Changes to a minibinder against Gigaspora thioredoxin

The starting design was a 65-residue minibinder that lay against thioredoxin from Gigaspora with two helices and an N-terminal loop.

Target: MSYEIRNIVDFDQQLEDAGDQLVVVNFFTNWSVPCMLMSCKFEELSNQFINVKFLRVNVDTQIEISVAQEIRALPTFRLFMNKQRLDDDLGANLAGLIDSLKKHDLSKPKMTTCQIF

Starting design: SSLDTEGFTKKELEELNPMLQKNHKKAVKRMKKMKSKKKKKLMKALGKQGKADLKELVEIIKALP

This is the structural model for those sequences.
């Protein structure tokens, strides 16, 4: 399940709260065809990569974030860890997004049934 | 660039198209009212890409059986 960012303070707080957890941010709009085609896949991935924090930013309503993050194309998928940007951005490229998630989602030991020691 | 509509039926794309057209038109109106040159430049560039994609979607729908 992804979380829609409410404002620039919320964006910074979500990155801070994640710490060393992998974060993927979907920069989207409700009028972009490739954004809409990718949106259900992004949500599906959020249910598969349960240790990754999935965030989404509506570029129309969060223009300040979008300018500050220097967004140039839609969709843009950007990965963060420890508030630092990882890798180059991905566009409407589902296979590339999955590969990046698999590459970076190695931060925790595999669990069987319980997340508590 | 080319849209990837794999996994979507013609009916689903036909339902998406009018919503996307309406929302794009609203976004253009919001962009024209923006006072910030930096914000307006961003939205203009994204909007141009969005218009091209909307034209491509219409053509994909027409080509589907």
């Amino acid at each position: 399940m992804s979380y829609e960012i409410r404002n620039i303070v919320d964006f910074d707080q979500q990155l801070e709260d994640a710490g060393d957890q992998l974060v993927v941010v979907n920069f989207f709009t409700n009028w972009s065809v490739p954004c809409m085609l990718m949106s259900c896949k992004f949500e599906e991935l959020s249910n598969q990569f349960i240790n990754v924090k999935f965030l989404r930013v509506n570029v129309d309503t969060q223009i300040e974030i979008s300018v500050a993050q220097e967004i140039r194309a839609l969709p843009t998928f950007r990965l963060f860890m420890n508030k630092q940007r990882l890798d180059d951005d991905l566009g409407a490229n589902l296979a590339g997004l999955i590969d990046s998630l698999k590459k970076h989602d190695l931060s925790k030991p595999k669990m069987t049934t319980c997340q508590i020691f | 660039s080319s849209l990837d509509t794999e996994g979507f039926t013609k009916k689903e794309l036909e339902e998406l198209n009018p919503m996307l057209q309406k929302n794009h038109k609203k976004a253009v109106k919001r962009m024209k009212k923006m006072k910030s040159k930096k914000k307006k430049k961003l939205m203009k560039a994204l909007g141009k890409q969005g218009k091209a994609d909307l034209k491509e979607l219409v053509e994909i729908i027409k080509a589907l059986p």

Helix 1 set L20, N23, H24 and A27 against the target's W31, while its R30 formed a salt bridge with target D60. Helix 2 ran from the target's I63, E64 and V67, past A73 and L74, to V33 and P34. The binder's loop covered target V33, P34 and L37. All structures and binding effects here are model predictions, not experimental findings.

1. The predicted affinity conferred by Q21E trailed that of the starting design. Neither side chain at this helix 1 position held a steady contact with the target, so the contacts did not explain the loss.

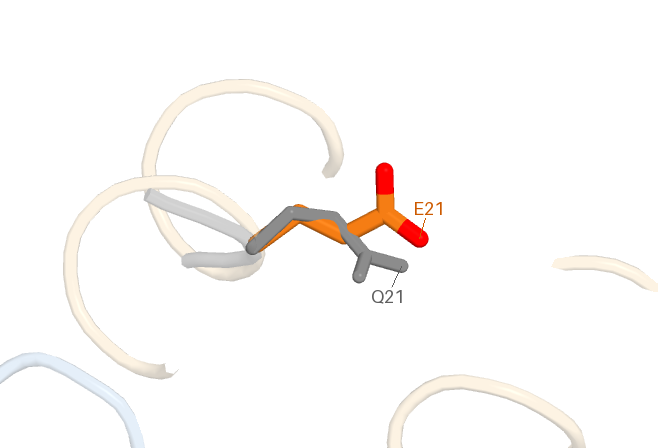
Q21E, with no target residue near enough to draw; close-ups show old side chains in gray, new ones in orange and target residues in blue. Here and below, any dashes link polar atoms that lie close in one sampled model; the text goes by what most predictions agree on, which may be fewer bonds.

2. L16I was likely a wash for binding. The helix 1 leucine had no steady target contact, and isoleucine only grazed the target's M36 and L37, although binder M19 picked up M36. The starting design remained the current lead.

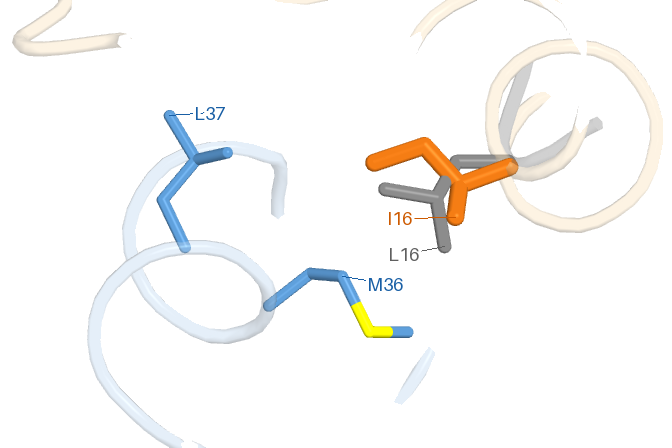
L16I beside target M36 and L37.

3. In the L20A/G50A variant, the modelled interaction with the target was strengthened, and it became the current lead. On helix 1, A20 kept the target's W31 and M36 but gave up V33. On helix 2, A50 rested on W31, which glycine had only brushed. Binder L16 and M19 settled onto target M36, and L16 onto L37, while binder D53 and L54 left V33. A smaller residue at 20 may have let helix 1 sit closer, and alanine suits a helix better than glycine, but neither change was tested alone.

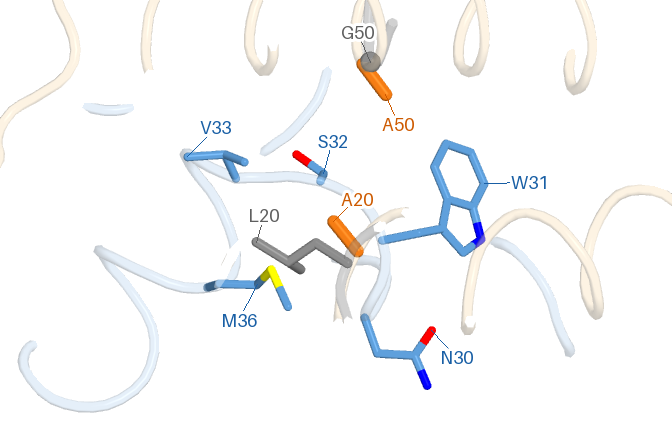
L20A/G50A with target N30, W31, S32, V33 and M36.

4. The predicted affinity of L16I/M19E fell far below that of the current lead. I16 kept the target's M36 but lost L37, and E19 put a carboxylate near M36, where methionine had offered a nonpolar partner. I suspected the glutamate, since L16I had been neutral before, but that was in a design where position 16 was hardly engaged.

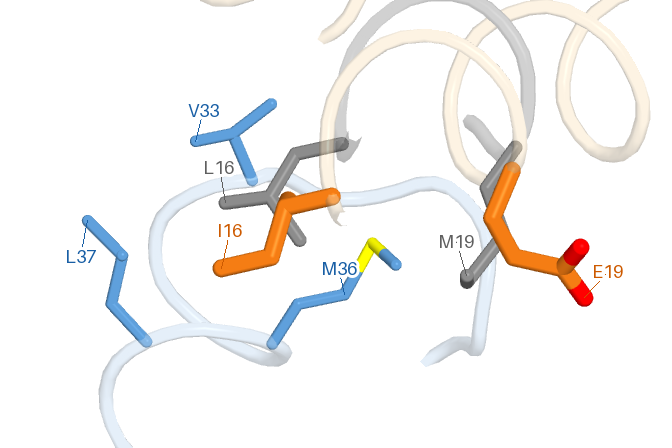
L16I/M19E with target V33, M36 and L37.

5. R30P was likely a major setback for binding. The salt bridge to target D60 disappeared, and proline held no contact in its place. Proline also lacks the backbone NH that a helix needs, so distortion of helix 1 may have added to the cost.

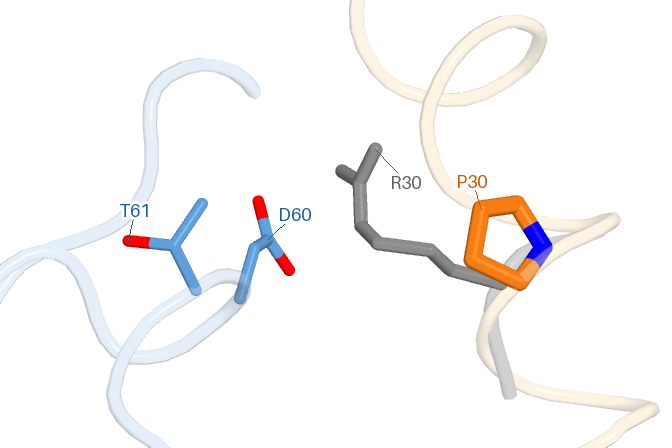
R30P near target D60 and T61.

6. In the A20K variant, the modelled interaction was severely weakened, and no reliable pose emerged. Alanine had sat against the target's W31 and M36, a nonpolar spot that presumably could not accommodate a long, charged side chain.

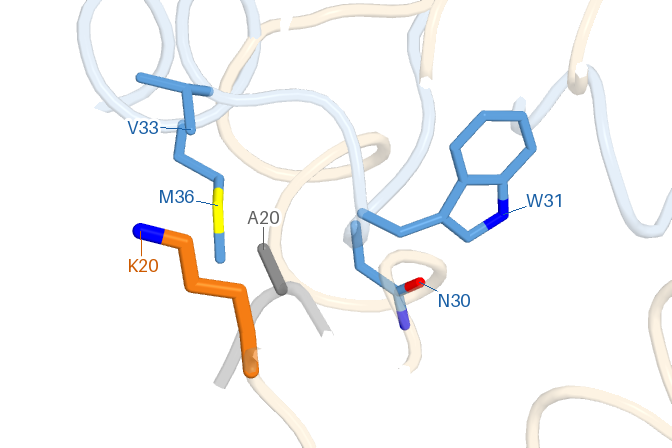
A20K, laid onto the earlier design's pose, with target N30, W31, V33 and M36.

7. K38A gave a predicted affinity far short of the current lead's. This helix 2 lysine had lain on the target's V67, probably through its aliphatic stem, and alanine did not reach it. Binder L16, A20 and M34 also lost contacts, suggesting a wider shift in the pose.

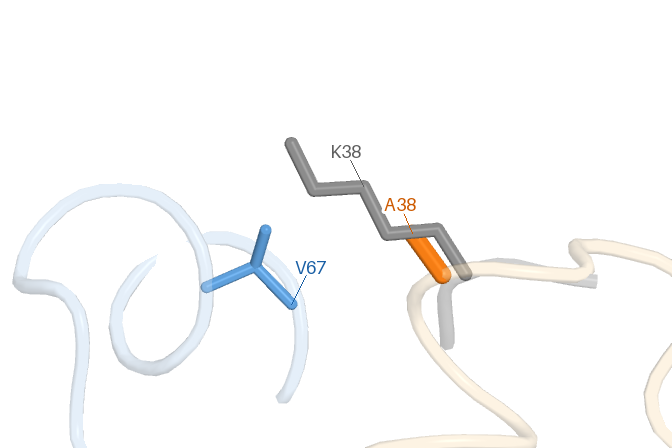
K38A beside target V67.

8. L13G was predicted to be a serious setback, with no trustworthy placement on the target. The leucine had only skimmed target L37, too little to explain the result. Glycine may instead have destabilized helix 1 or removed packing within the binder.

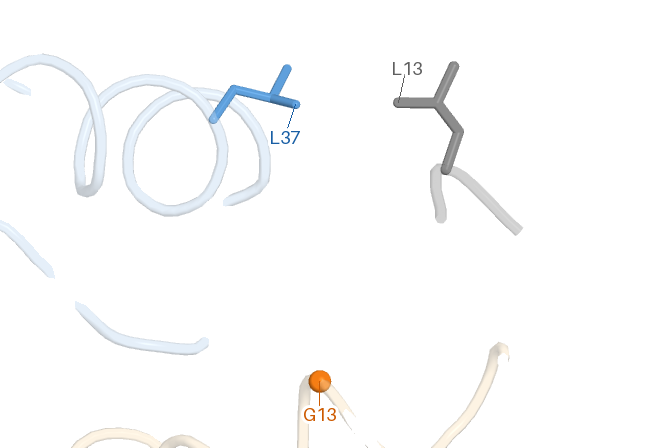
L13G, laid onto the earlier design's pose, beside target L37.

9. With E6A/L16Q, the computed interaction was greatly weakened. In the loop, A6 made a backbone hydrogen bond to target K41, which glutamate had scarcely touched. Q16 still lay on the target's M36 and L37, but brought a polar amide to a greasy patch. That mismatch seemed the likelier cause, though the pair left it unresolved.

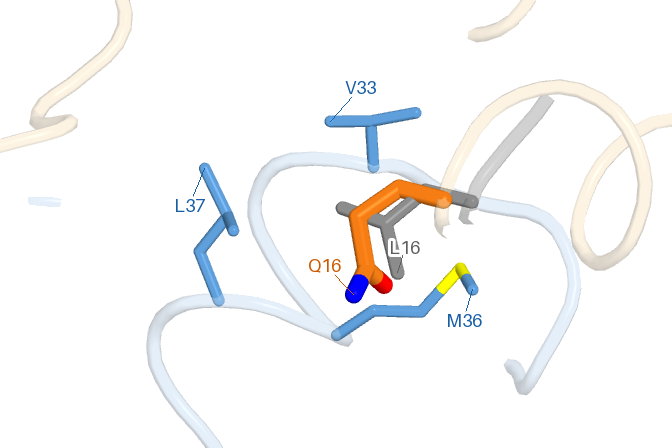
L16Q with target V33, M36 and L37.

10. The predicted affinity conferred by G47L exceeded that of the current lead, so it was carried forward alongside L20A/G50A. Glycine had offered the target's W31 almost nothing, whereas leucine packed against it from helix 2, plausibly filling a gap while steadying the helix. Binder L16 and L54 gained target V33, and L42 gained V67, although A20 slipped off W31 and M34 off I63.

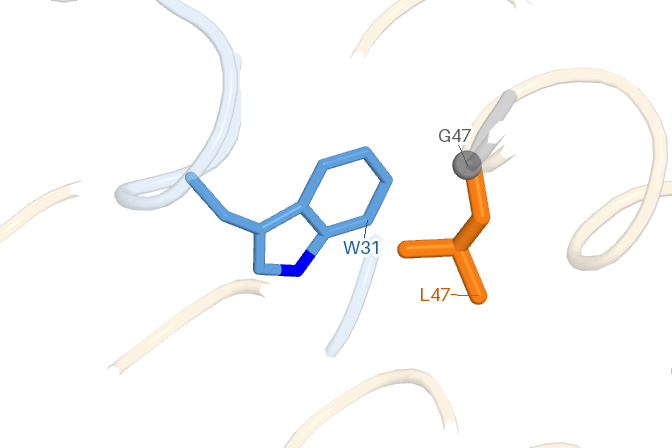
G47L beside target W31.

11. A27L was likely a large step backward for binding. Leucine contacted the target's W31 as alanine had, but other helix 1 residues lost their packing: L16 on target V33, A20 on M36 and N23 on N30. The extra bulk probably nudged the helix outward, and a new hydrogen bond from binder H24 to the W31 backbone did not compensate.

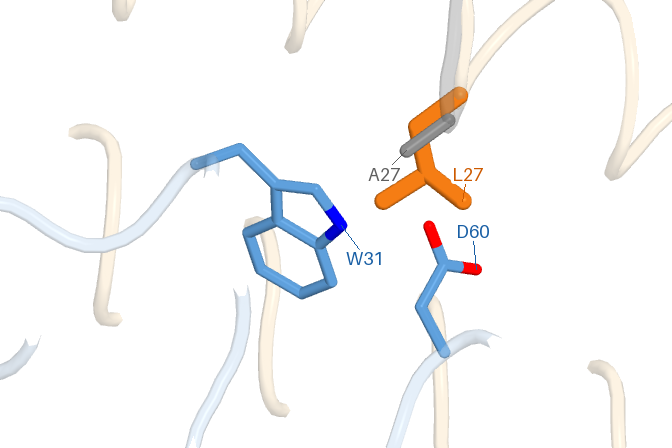
A27L with target W31 and D60.

12. In the M43F/L47Q variant, the modelled interaction was weakened. On helix 2, F43 retained the target's W31 and D60 but lost I63, which the flexible methionine had reached. Q47 made only glancing contact with W31, and binder L46 left it too. Thinner nonpolar cover on the tryptophan was a plausible reason, but either change could have been responsible.

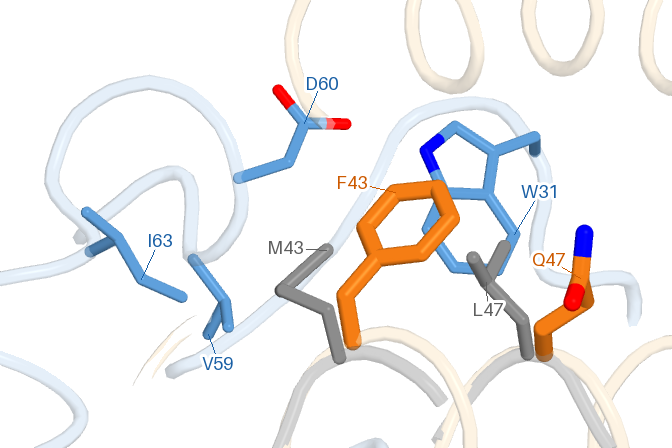
M43F/L47Q with target W31, V59, D60 and I63.

13. The predicted affinity of R30K/D53E roughly equalled that of the current lead, which stayed in place. K30 kept the salt bridge to target D60 and added a hydrogen bond to its backbone. E53, on helix 2, lay on target P34 as aspartate had. Both changes conserved charge and the existing partners.

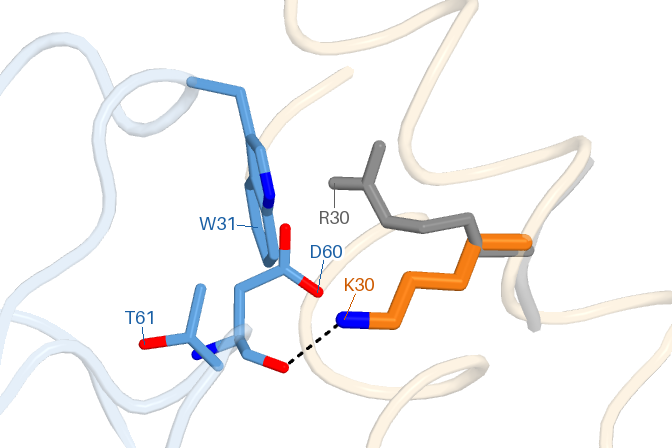
R30K with target W31, D60 and T61.

14. A50I was likely a severe setback for binding. Isoleucine touched the target's S32 as well as W31, and binder Q49 gained target A73 and L74. However, binder N23 lost its hydrogen bond to the target's N30 backbone, A20 left M36 and L3 left V33. The branched side chain seemed too large, wedging other parts of the binder away.

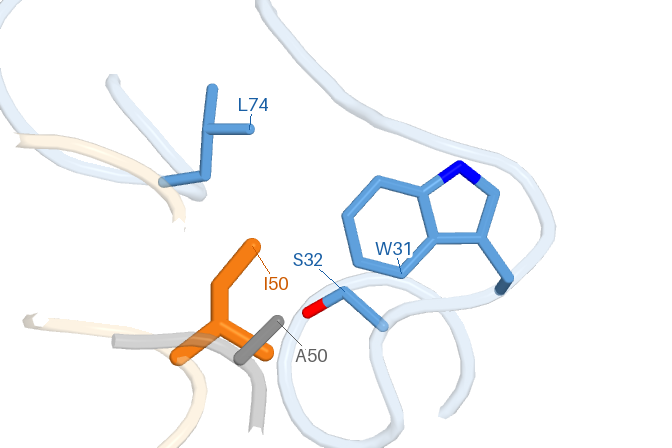
A50I with target W31, S32 and L74.

15. In the L16F variant, the computed interaction was weakened. Phenylalanine kept the target's M36 but traded V33 for L37, and binder L42 lost target I63. The position remained nonpolar, so the ring's shape was probably the poorer fit.

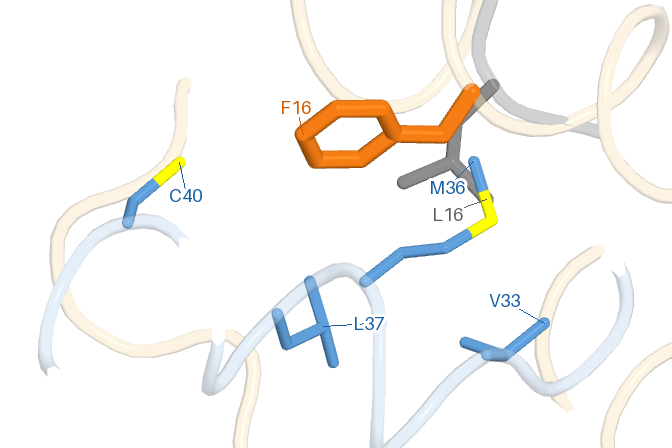
L16F with target V33, M36, L37 and C40.

16. The affinity predicted for E6Y about matched that of the current lead. Tyrosine, like glutamate, merely brushed target K41, so this loop position appeared to need no negative charge and to gain nothing from a ring.

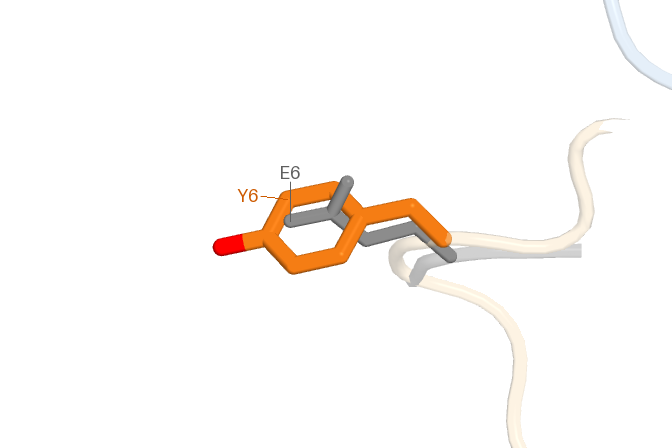
E6Y, with no target residue close enough to be drawn.

17. T5I was likely a wash for binding. Either side chain at this loop position only grazed target L37, leaving the added hydrophobicity little to work on. A backbone hydrogen bond from binder E6 to target K41 appeared without evident benefit.

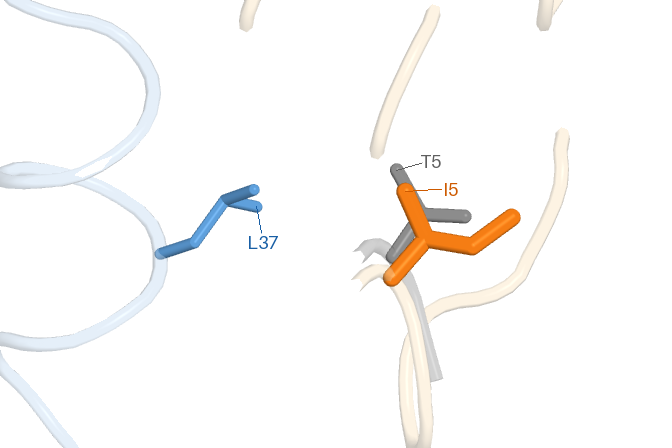
T5I beside target L37.

18. With R30K alone, the modelled interaction was preserved. Lysine again formed the salt bridge to target D60 and a hydrogen bond to its backbone. Set beside R30P, this suggested that either helix-compatible, positively charged residue would serve.

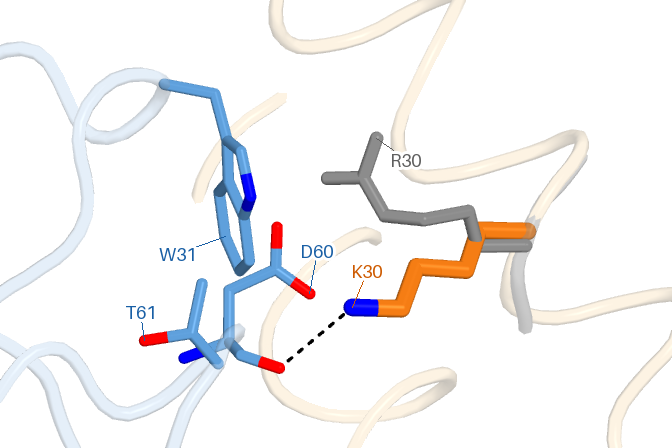
R30K with target W31, D60 and T61.

19. The predicted affinity conferred by D4K/L42N was level with that of the current lead, and neither change was kept. In the loop, K4 stayed peripheral, skimming target L37 and A92 instead of L37 and K41. On helix 2, N42 retained the target's I63 and V67 and hydrogen-bonded to S66 and the I71 backbone. Those bonds may have offset the loss of leucine's nonpolar surface.

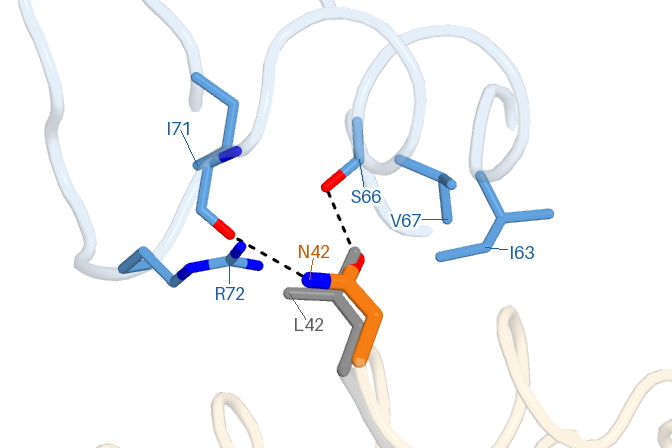
L42N with target I63, S66, V67, I71 and R72.

The best design overall came from candidate 10 and carried L20A/G47L/G50A. It was predicted to bind far better than the start, with a confidently modelled interface.

Final design: SSLDTEGFTKKELEELNPMAQKNHKKAVKRMKKMKSKKKKKLMKALLKQAKADLKELVEIIKALP

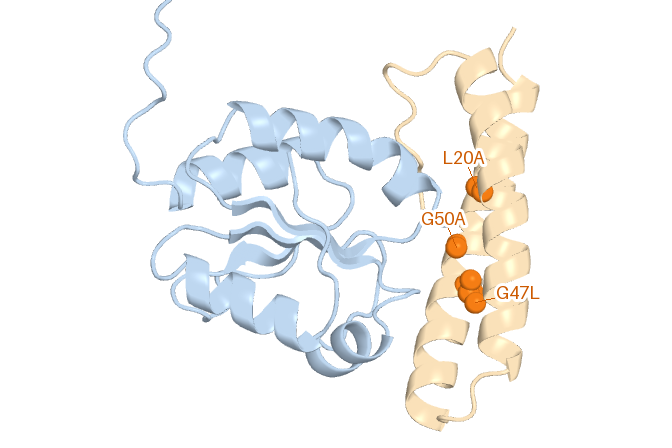
The final complex, with the target in pale blue, the binder in pale orange and side chains that differ from the start as orange spheres.

The predictions favored a close, mostly nonpolar enclosure of the target's W31, made by binder N23, H24, A27, M43, L46, L47 and A50, with N23 also hydrogen-bonding to the target's N30 backbone. Size mattered by position: leucine did better than glycine at 47, while alanine did far better than larger aliphatic residues at 27 and 50. On the target's V33 and M36 patch, the favored combination was leucine at 16, methionine at 19 and alanine at 20. Toward target D60 and V67, the models preferred arginine or lysine at 30 and lysine over alanine at 38. Binder positions 4 to 6, 42 and 53 looked more tolerant.

The things to avoid, on these predictions, were extra bulk at 27 and 50, a ring at 16, lysine at 20, and helix-disrupting residues such as glycine at 13 or proline at 30. Glutamate at 21 also fared worse, and polar residues at 16, 19 and 47 were suspect, though seen only in paired changes.